Substitutions in an antibody Fv against a Fremauxvirus nuclease

The target is a nuclease from Fremauxvirus, possibly just one domain of it.

Target sequence: MIENKWVTKVLKPRLKHMFPGCIIMKNDPNDNQGIPDITVVWGGTVAMLEAKKKATAKRQPNQEWYIDHCKHDLSIFAEVVYPENLDEVMDDLYDYFYH

Starting Fv, with heavy chain (HC) and light chain (LC) each numbered sequentially: VH: QVQLVQSGAEVKKPGSSVKVSCKASGGEDSKFIVGWVRQAPGQGLEWVGSVIPVVGIANYARKFQGRVTITADKSSNIAYMELTSLRFEDTAVYYCARNNNDGGQGGEPHSGFYFNVWGQGTTVTVSS VL: QSALTQPPSASGSPGQSVTISCTGTYNDDGDYIGLSWYQQHAGKVPKLMIFEVNIRPSGVPDRFSGSKSGNTASLTVSGLQAEDEADYYCSSIDEEDLAWVFGGGTKLTVL

In silico complex, binder last:
Amino acid sequence: MIENKWVTKVLKPRLKHMFPGCIIMKNDPNDNQGIPDITVVWGGTVAMLEAKKKATAKRQPNQEWYIDHCKHDLSIFAEVVYPENLDEVMDDLYDYFYH
Amino acid sequence: QVQLVQSGAEVKKPGSSVKVSCKASGGEDSKFIVGWVRQAPGQGLEWVGSVIPVVGIANYARKFQGRVTITADKSSNIAYMELTSLRFEDTAVYYCARNNNDGGQGGEPHSGFYFNVWGQGTTVTVSS
Amino acid sequence: QSALTQPPSASGSPGQSVTISCTGTYNDDGDYIGLSWYQQHAGKVPKLMIFEVNIRPSGVPDRFSGSKSGNTASLTVSGLQAEDEADYYCSSIDEEDLAWVFGGGTKLTVL
């Protein structure tokens, strides 16, 4: 399976560059069903990212619920990120962490 | 203003379990990290684990993996640390401590990883 | 897993400066995340003295300062006072996840 190469070679380096010293944790779906794959901890708060290989990648209903829950109930950043929207998501994440 | 108040001292037998509570009062924010740090008699500080209450994600030191569970109840502002299969060497003072980051002053953000509020400690004694 | 090495003791006379080191091992990266220093008087709870290498929390005297060079962090206590006699611990977070590590501690004696 090669989905992790985009995460390890592109996404994580980009996050470390924009948010120096951030901690990027891989979430365990067995402990929290629907939780996005990645928690980014920086600046005294957290953000959730679901990494996909492409815009049309399969989406799970419990992941969509979890992302919506983060945004509306917990007031934390949560997004699906893939190569085509990476720049847009990083801009939005920057506004979240720096504000 | 924020204070962390921990449950009282415990005396336990080897092989049993202990669950220590840590209640935050004044200015609770569930986004802050709650850590557990212990100190055996005459020894240094040792990180046990932590939890991010808003999302319920916990991390544990490898030494305690499989024996510790750290949880948080956002509605009550209480975090818990449960340690099972207790041994004599688990005798220690167990502290909860809270990370918070009020943001970088002057627009200079930083990673924000530190424990600036500490509970009073809970002594756990494991003896036969 | 990283480890943080501190000297077991340090000493100085009132008015002098003392520097306590904290050195990482196991990895050549040398970059500490969340590097902090804690003071603990005997029988008391730890108190945060420095975070992010060199930032003092409100209420910490400016005679406490932190720095880093390579994989060694330093806490410097200038204008040493009797009340500075305590144990000092450095800490940082493992680069791979949200896992804190504490140094073994340094007992600072004021002569």

All structures and effects here are predicted rather than measured, and real binding may differ.

1. Suppose HC K31R/I52V/I57R and LC I33L enter the starting design, the first parent sequence. What happens to binding? Predicted binding decreases. HC Arg31 and Val52 preserve the old contacts, but HC Arg57 in CDR-H2 leaves target Ile35 for Met25, and LC Leu33 loses target Ile23. Poorer hydrophobic packing may be the cost, and the parent sequence stays.

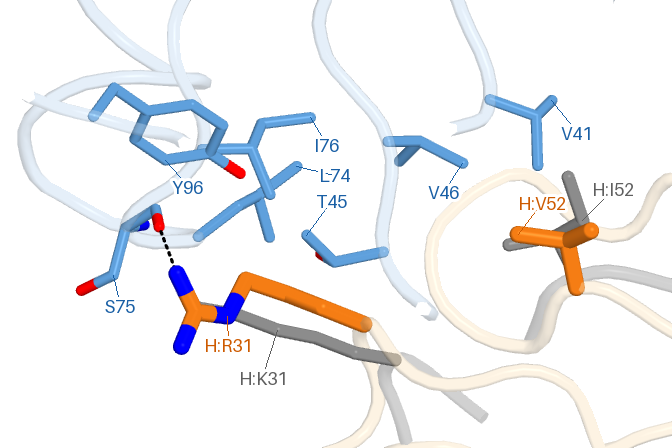
HC K31R/I52V near target Val46, Ser75 and Ile76, with old side chains gray, new ones orange and target residues blue. Each close-up shows one of several predicted models, with close polar atoms joined by dashes; the discussion ignores those that don't recur across predictions.

2. Do HC I33W/F113N and LC D94T reduce binding? No, they are predicted to increase it. In CDR-H1, isoleucine only grazed target Val41, whereas the larger HC Trp33 covers the strand residues Ile23, Met25 and Val41. In CDR-H3, HC Asn113 keeps phenylalanine's contact with target Ile23, and its amide hydrogen-bonds to the backbone of Gly21 and Val41. LC Thr94 makes no lasting contact. Either HC substitution could help, and all three carry forward.

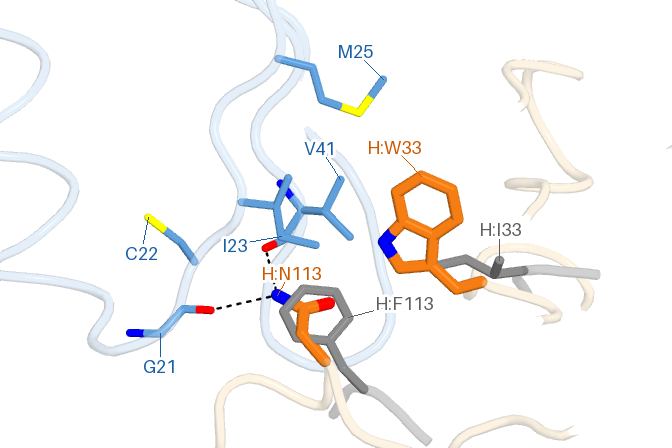
HC I33W/F113N beside target Gly21, Ile23, Met25 and Val41.

3. What does HC H110T/N113S do to the strength of the complex? It weakens it in the prediction. HC Thr110 retains histidine's backbone bond to target Gly43, but HC Ser111 loses its own. HC Ser113 gives up all of asparagine's contacts, probably because it is too short to reach. Both substitutions are dropped.

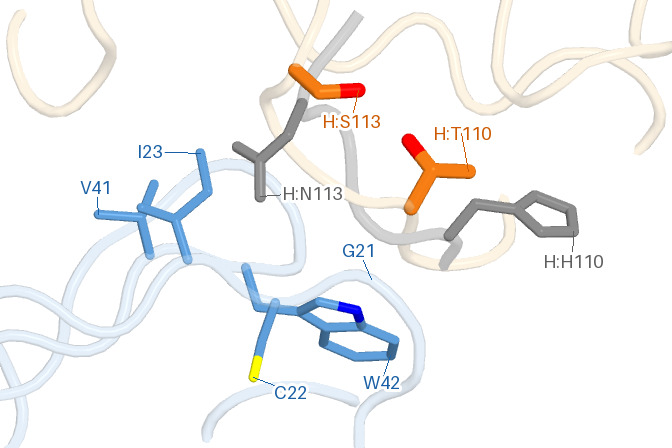
HC H110T/N113S near target Gly21, Ile23, Val41 and Trp42.

4. How does binding shift, if at all, with HC K31S/Q105L/P109I and LC I33T? The predicted shift is downward. HC Ser31 lacks the long chain that lay against target Thr45 and Ile76 and bonded to the Ser75 backbone. LC Thr33 loosens from target Gly21, and HC Trp33 loses Ile23 and Met25. HC Ile109 packs as proline did, and HC 105 stays uninvolved. Lost packing seems the likely cause, and nothing is kept.

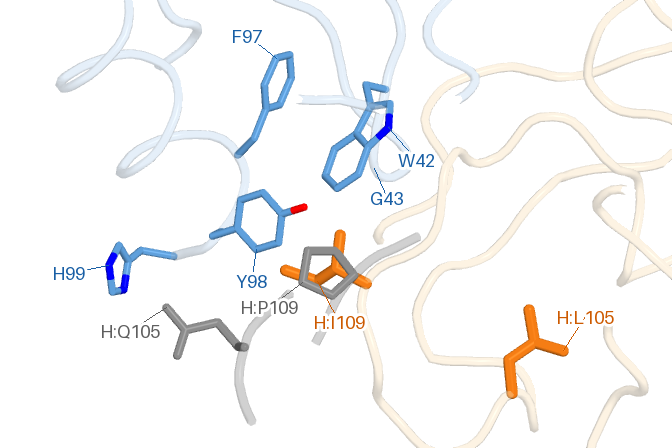
HC Q105L/P109I with target Trp42, Phe97 and Tyr98.

5. Would HC V54T/N59S/G104E/P109R bind any differently from the parent sequence? Yes, more weakly, as modelled. HC Arg109 still lies against target Trp42 and Tyr98 and adds backbone bonds to Gly43 and Phe97. However, polar HC Thr54 loses valine's hydrophobic contact with target Leu74, and HC Trp33 loses Ile23, which may outweigh those gains. HC Ser59 and Glu104 make no stable contact. The set is discarded.

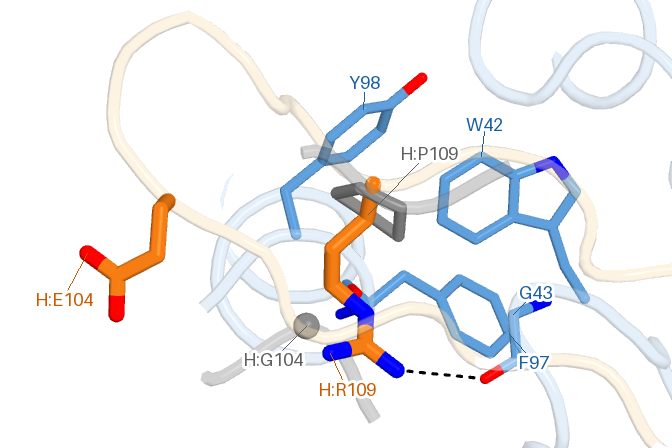
HC G104E/P109R with target Trp42, Gly43, Phe97 and Tyr98.

6. Does HC N101R with LC I93V push affinity up or down? Predicted affinity goes up. Asparagine in CDR-H3 only brushed target Gly43 and Gly44. HC Arg101 rests on Gly43 and hydrogen-bonds to the backbone of Gly43 and Phe97, as suits a long donor facing carbonyl oxygens. LC Val93 eases off target Ile23, while HC Ile52 and Ile57 gain Val41 and Thr39 respectively. Arginine is the likelier contributor, and both substitutions join the parent sequence.

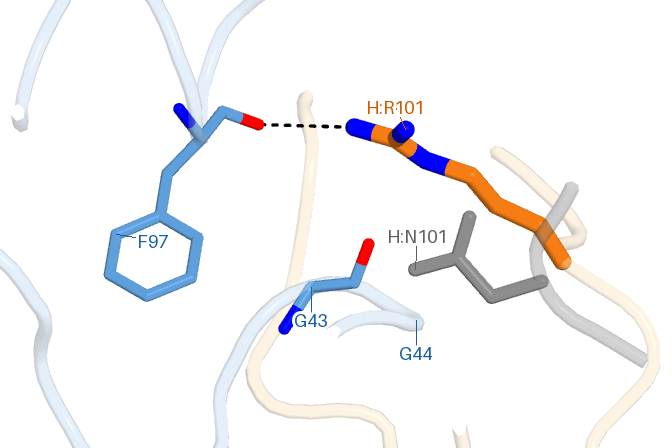
HC N101R beside target Gly43, Gly44 and Phe97.

7. Next come HC N100G and LC D97V. What happens to binding? It is expected to stay about level. Neither old residue held the target, HC Gly100 does not either, and LC Val97 only skims target Ile23 and Met25. New contacts from LC Val93 and Glu95 may offset the packing HC Phe32 loses on target Val41, Trp42 and Thr45. The parent sequence stands.

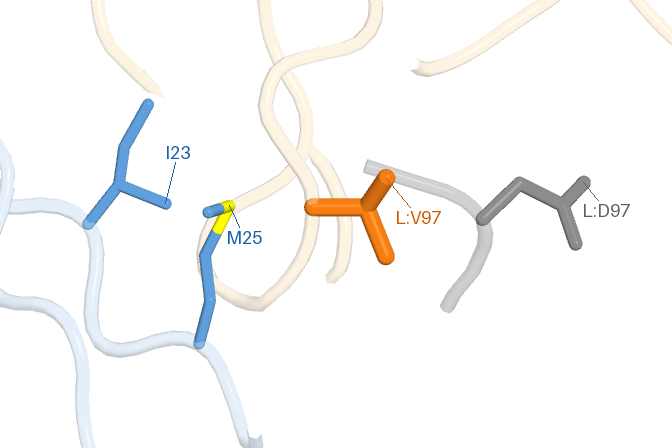
LC D97V near target Ile23 and Met25, with the old binder laid onto the new pose.

8. Do HC F32H/N113Y and LC E95Y reduce binding? Yes, the predicted reduction is large. LC Tyr95 in CDR-L3 cannot replace glutamate's salt bridge to target Lys16. HC His32 trades broad packing on target Val41, Trp42, Gly44 and Thr45 for a bond to the Gly44 backbone. Bulky HC Tyr113 gains backbone bonds, but HC Trp33 loses target Ile23 and Met25. Extra hydrogen bonds apparently cannot cover these losses, and none of the substitutions is kept.

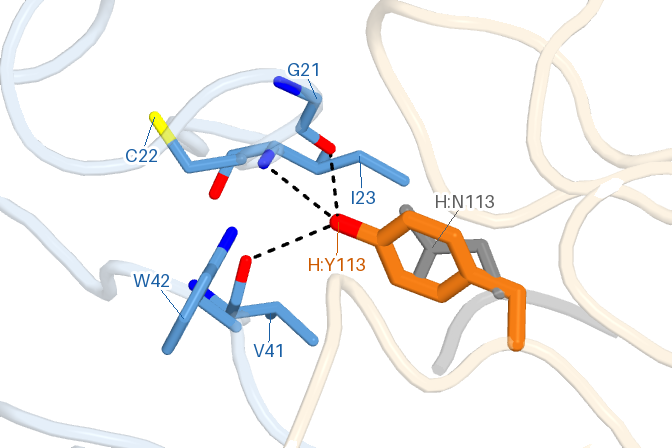
HC N113Y among target Gly21, Ile23 and Val41.

9. What do HC S111R and LC I33T do to the strength of the complex? They are predicted to weaken it greatly. Serine sat against target Gly21 while its backbone paired with Gly43, and HC Arg111 loses both contacts, lying on Trp42 instead. LC Thr33 also loosens from target Gly21. The CDR-H3 site may have little room for a long, charged side chain. Both are dropped.

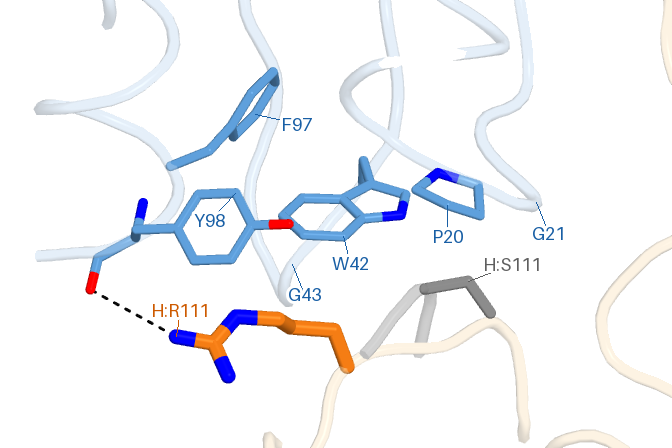
HC S111R near target Gly21, Trp42 and Gly43.

10. How does binding shift with HC K31R/V55A/I57T and LC V93A? It shifts sharply downward in the prediction, which yields no reliable bound structure. In the parent sequence, HC Val55 packs against target Met48, HC Ile57 against Met25 and Thr39, and HC Lys31 against Thr45, Ser75 and Ile76. Shrinking two CDR-H2 side chains and LC Val93 plausibly removes too much hydrophobic surface, but the new contacts cannot be read. Nothing carries forward.

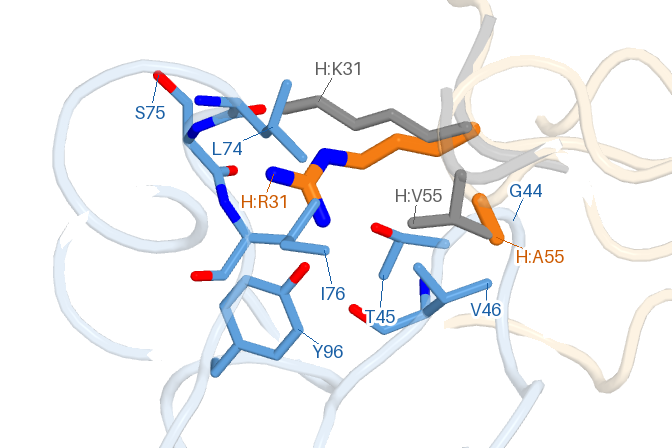
HC K31R/V55A laid onto the earlier design's pose, near target Val46, Ser75 and Ile76.

11. Would HC K31R/N100G with LC T94D/D97V bind any differently? Yes, it is predicted to bind more strongly. HC Gly100 now pairs backbone to backbone with target Gly44, perhaps helped by glycine's flexibility. HC Arg101 adds a bond to the target His99 backbone, and HC Val54 gains Ile76. HC Arg31 keeps target Thr45 and Ile76 but loses Ser75, and HC Phe32 sheds packing. Neither LC position holds the target. Since HC N100G and LC D97V were neutral in step 7, the gain seems to need HC K31R, LC T94D or both. All four are kept.

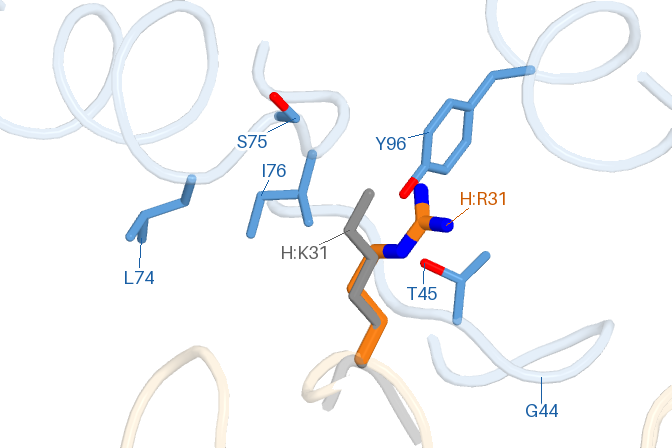
HC K31R beside target Thr45, Ser75 and Ile76.

12. Does HC W33V with LC E95Q push affinity up or down? Neither direction, the prediction suggests. By now HC Trp33 only grazes target Val41, and valine does the same. LC Gln95 loses the salt bridge but still lies against target Lys16 and gains a backbone bond to Ile24. Neither the large ring nor the charge appears essential here. The parent sequence is unchanged.

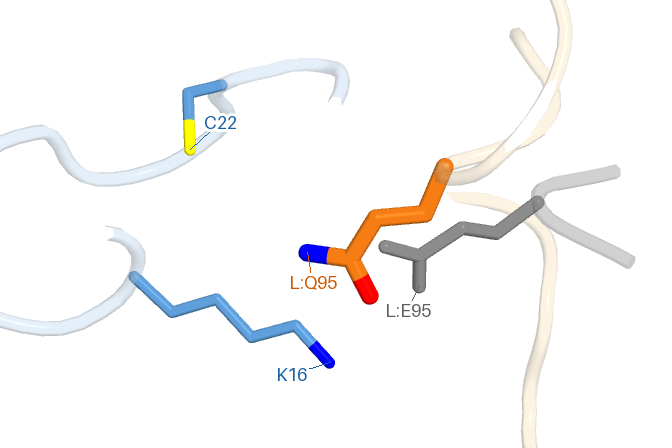
LC E95Q near target Lys16 and Cys22.

13. Suppose HC R31Y/I52R/R101L and LC L98P go in. What happens to binding? Predicted binding falls steeply, and no dependable pose emerges. Leucine cannot supply HC Arg101's side-chain hydrogen bonds, and HC Arg52 puts a charge where isoleucine met target Met25 and Val46. The other substitutions replace HC Arg31, against target Thr45 and Ile76, and LC Leu98, against Met25. Any could contribute, and all are discarded.

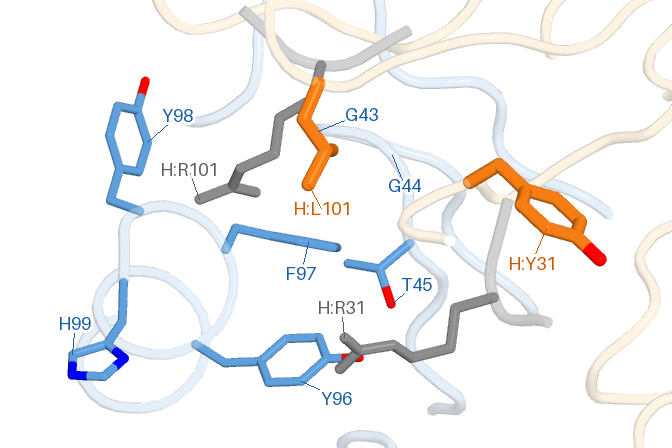
HC R31Y/R101L laid onto the earlier design's pose, near target Gly43, Thr45, Phe97 and His99.

14. Does HC F32W/P109Q/S111E reduce binding? Yes, heavily, by prediction. HC Gln109 abandons proline's packing against the rings of target Trp42 and Tyr98. HC Glu111 loses target Gly21 and the backbone bond to Gly43, and HC Trp32 scarcely meets Gly44. HC Arg101 also loses its bonds to target Phe97 and His99, suggesting that CDR-H3 has come unseated. The parent sequence stays.

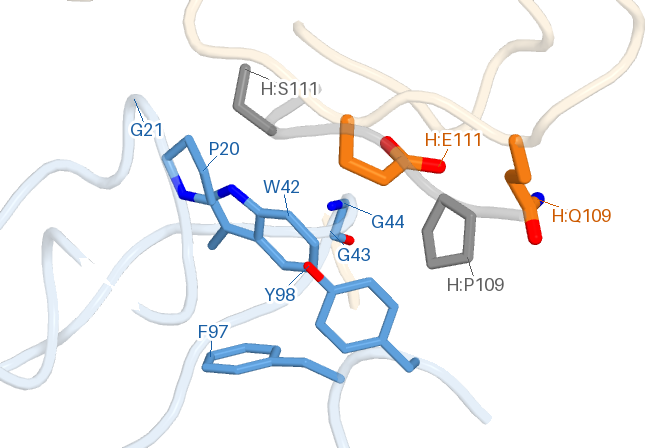
HC P109Q/S111E near target Gly21, Trp42, Gly43 and Tyr98.

15. What do HC F32S and LC I33N do to the strength of the complex? The modelled complex weakens. HC Ser32 swaps ring packing on target Gly44 for a hydrogen bond to its backbone, and LC Asn33 in CDR-L1 loses target Gly21. HC Arg31 also lets go of target Thr45, and HC Arg101 of Gly43. Nonpolar cover seems to suit these target glycines better, and neither substitution is kept.

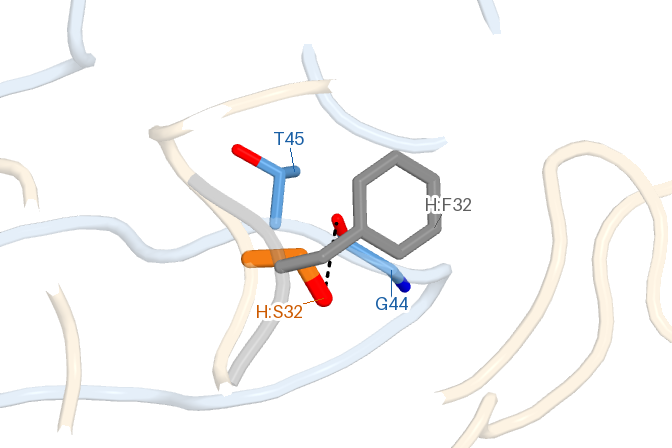
HC F32S beside target Gly44 and Thr45.

16. How does binding shift with HC R101H and LC W100E? The expected shift is far downward. The shorter HC His101 only brushes target Gly43, losing arginine's backbone bonds to Gly43, Phe97 and His99. LC Trp100 hardly met target Ile23, but replacing it with a charge could also disturb the Fv's own packing. Both are dropped.

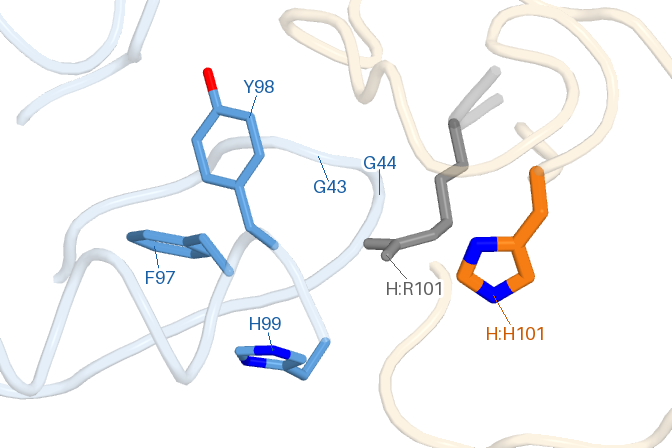
HC R101H near target Gly43, Phe97 and His99.

17. Would HC V54I/N99R/G100F/P109T bind any differently from the parent sequence? Yes, far more weakly in the prediction, with no trustworthy placement on the target. Bulky HC Arg99 and Phe100 may crowd target Gly44, where glycine made its backbone bond. The other substitutions alter HC Val54, against target Leu74 and Ile76, and HC Pro109, against Trp42 and Tyr98. The cause remains uncertain, and nothing is kept.

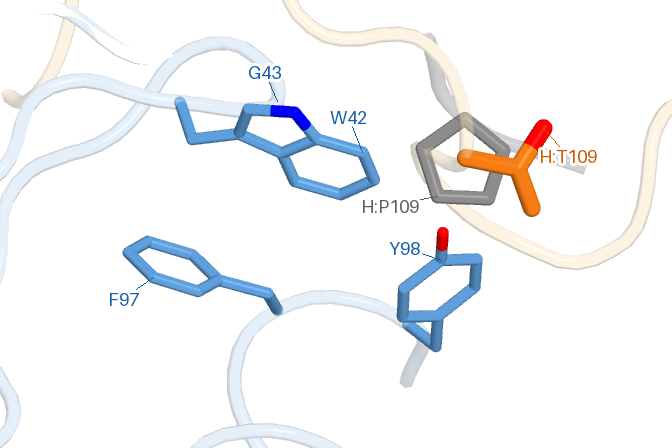
HC P109T laid onto the earlier design's pose, near target Trp42 and Tyr98.

18. Does HC I57V/S111D/N113F push affinity up or down? Predicted affinity goes far down. HC Asp111 loses serine's hold on target Gly21 and Gly43. HC Phe113 packs against target Ile23 and Val41 but cannot make asparagine's side-chain hydrogen bonds, and the shorter HC Val57 only skims Ile35. HC Arg101 loses contacts too, again suggesting a disturbed CDR-H3. The parent sequence stays.

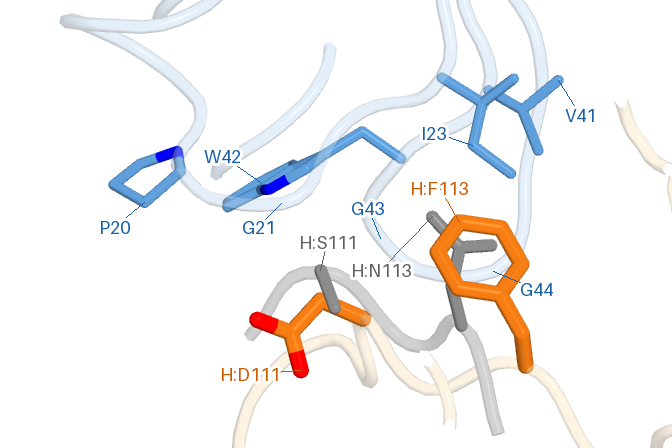
HC S111D/N113F near target Gly21, Ile23, Val41 and Gly43.

The best design comes from step 11 and is predicted to bind far better than the start, with a confidently modelled interface. It carries HC K31R/I33W/N100G/N101R/F113N and LC I93V/D97V, with LC 94 back at aspartate.

Final sequence: VH: QVQLVQSGAEVKKPGSSVKVSCKASGGEDSRFWVGWVRQAPGQGLEWVGSVIPVVGIANYARKFQGRVTITADKSSNIAYMELTSLRFEDTAVYYCARNGRDGGQGGEPHSGNYFNVWGQGTTVTVSS VL: QSALTQPPSASGSPGQSVTISCTGTYNDDGDYIGLSWYQQHAGKVPKLMIFEVNIRPSGVPDRFSGSKSGNTASLTVSGLQAEDEADYYCSSVDEEVLAWVFGGGTKLTVL

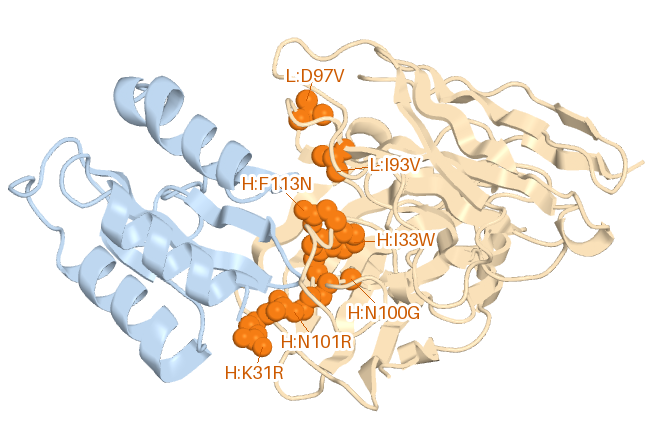
The whole final complex, with the target pale blue, the binder pale orange and side chains that differ from the start as orange spheres.

What does this target want from a binder? With substitutions always made in groups, single positions are judged by inference. The predictions favor a CDR-H3 that hydrogen-bonds to exposed target backbone: a long donor at HC Arg101 for Gly43, Phe97 and His99, and an amide at HC Asn113 for Gly21 and Val41. Small HC Gly100 and Ser111 suit backbone pairing with target Gly44 and Gly43, and HC 110 also bonds to Gly43 through its backbone.

Around these bonds, the predictions favor nonpolar packing: HC Ile52, Val54, Val55 and Ile57 on target Met25, Ile35, Val46, Met48, Leu74 and Ile76, and HC Pro109 on Trp42 and Tyr98. HC Phe32 covers target Gly44, and LC Ile33, Val93 and Leu98 cover Gly21, Ile23 and Met25. A long side chain at HC 31 reaches target Thr45 and Ile76, while HC 33 and LC 95 appear more tolerant. The predictions disfavor a charged residue at HC 111, replacing HC Arg101 or Asn113, and trading nonpolar contacts for polar side chains, even when these add a hydrogen bond.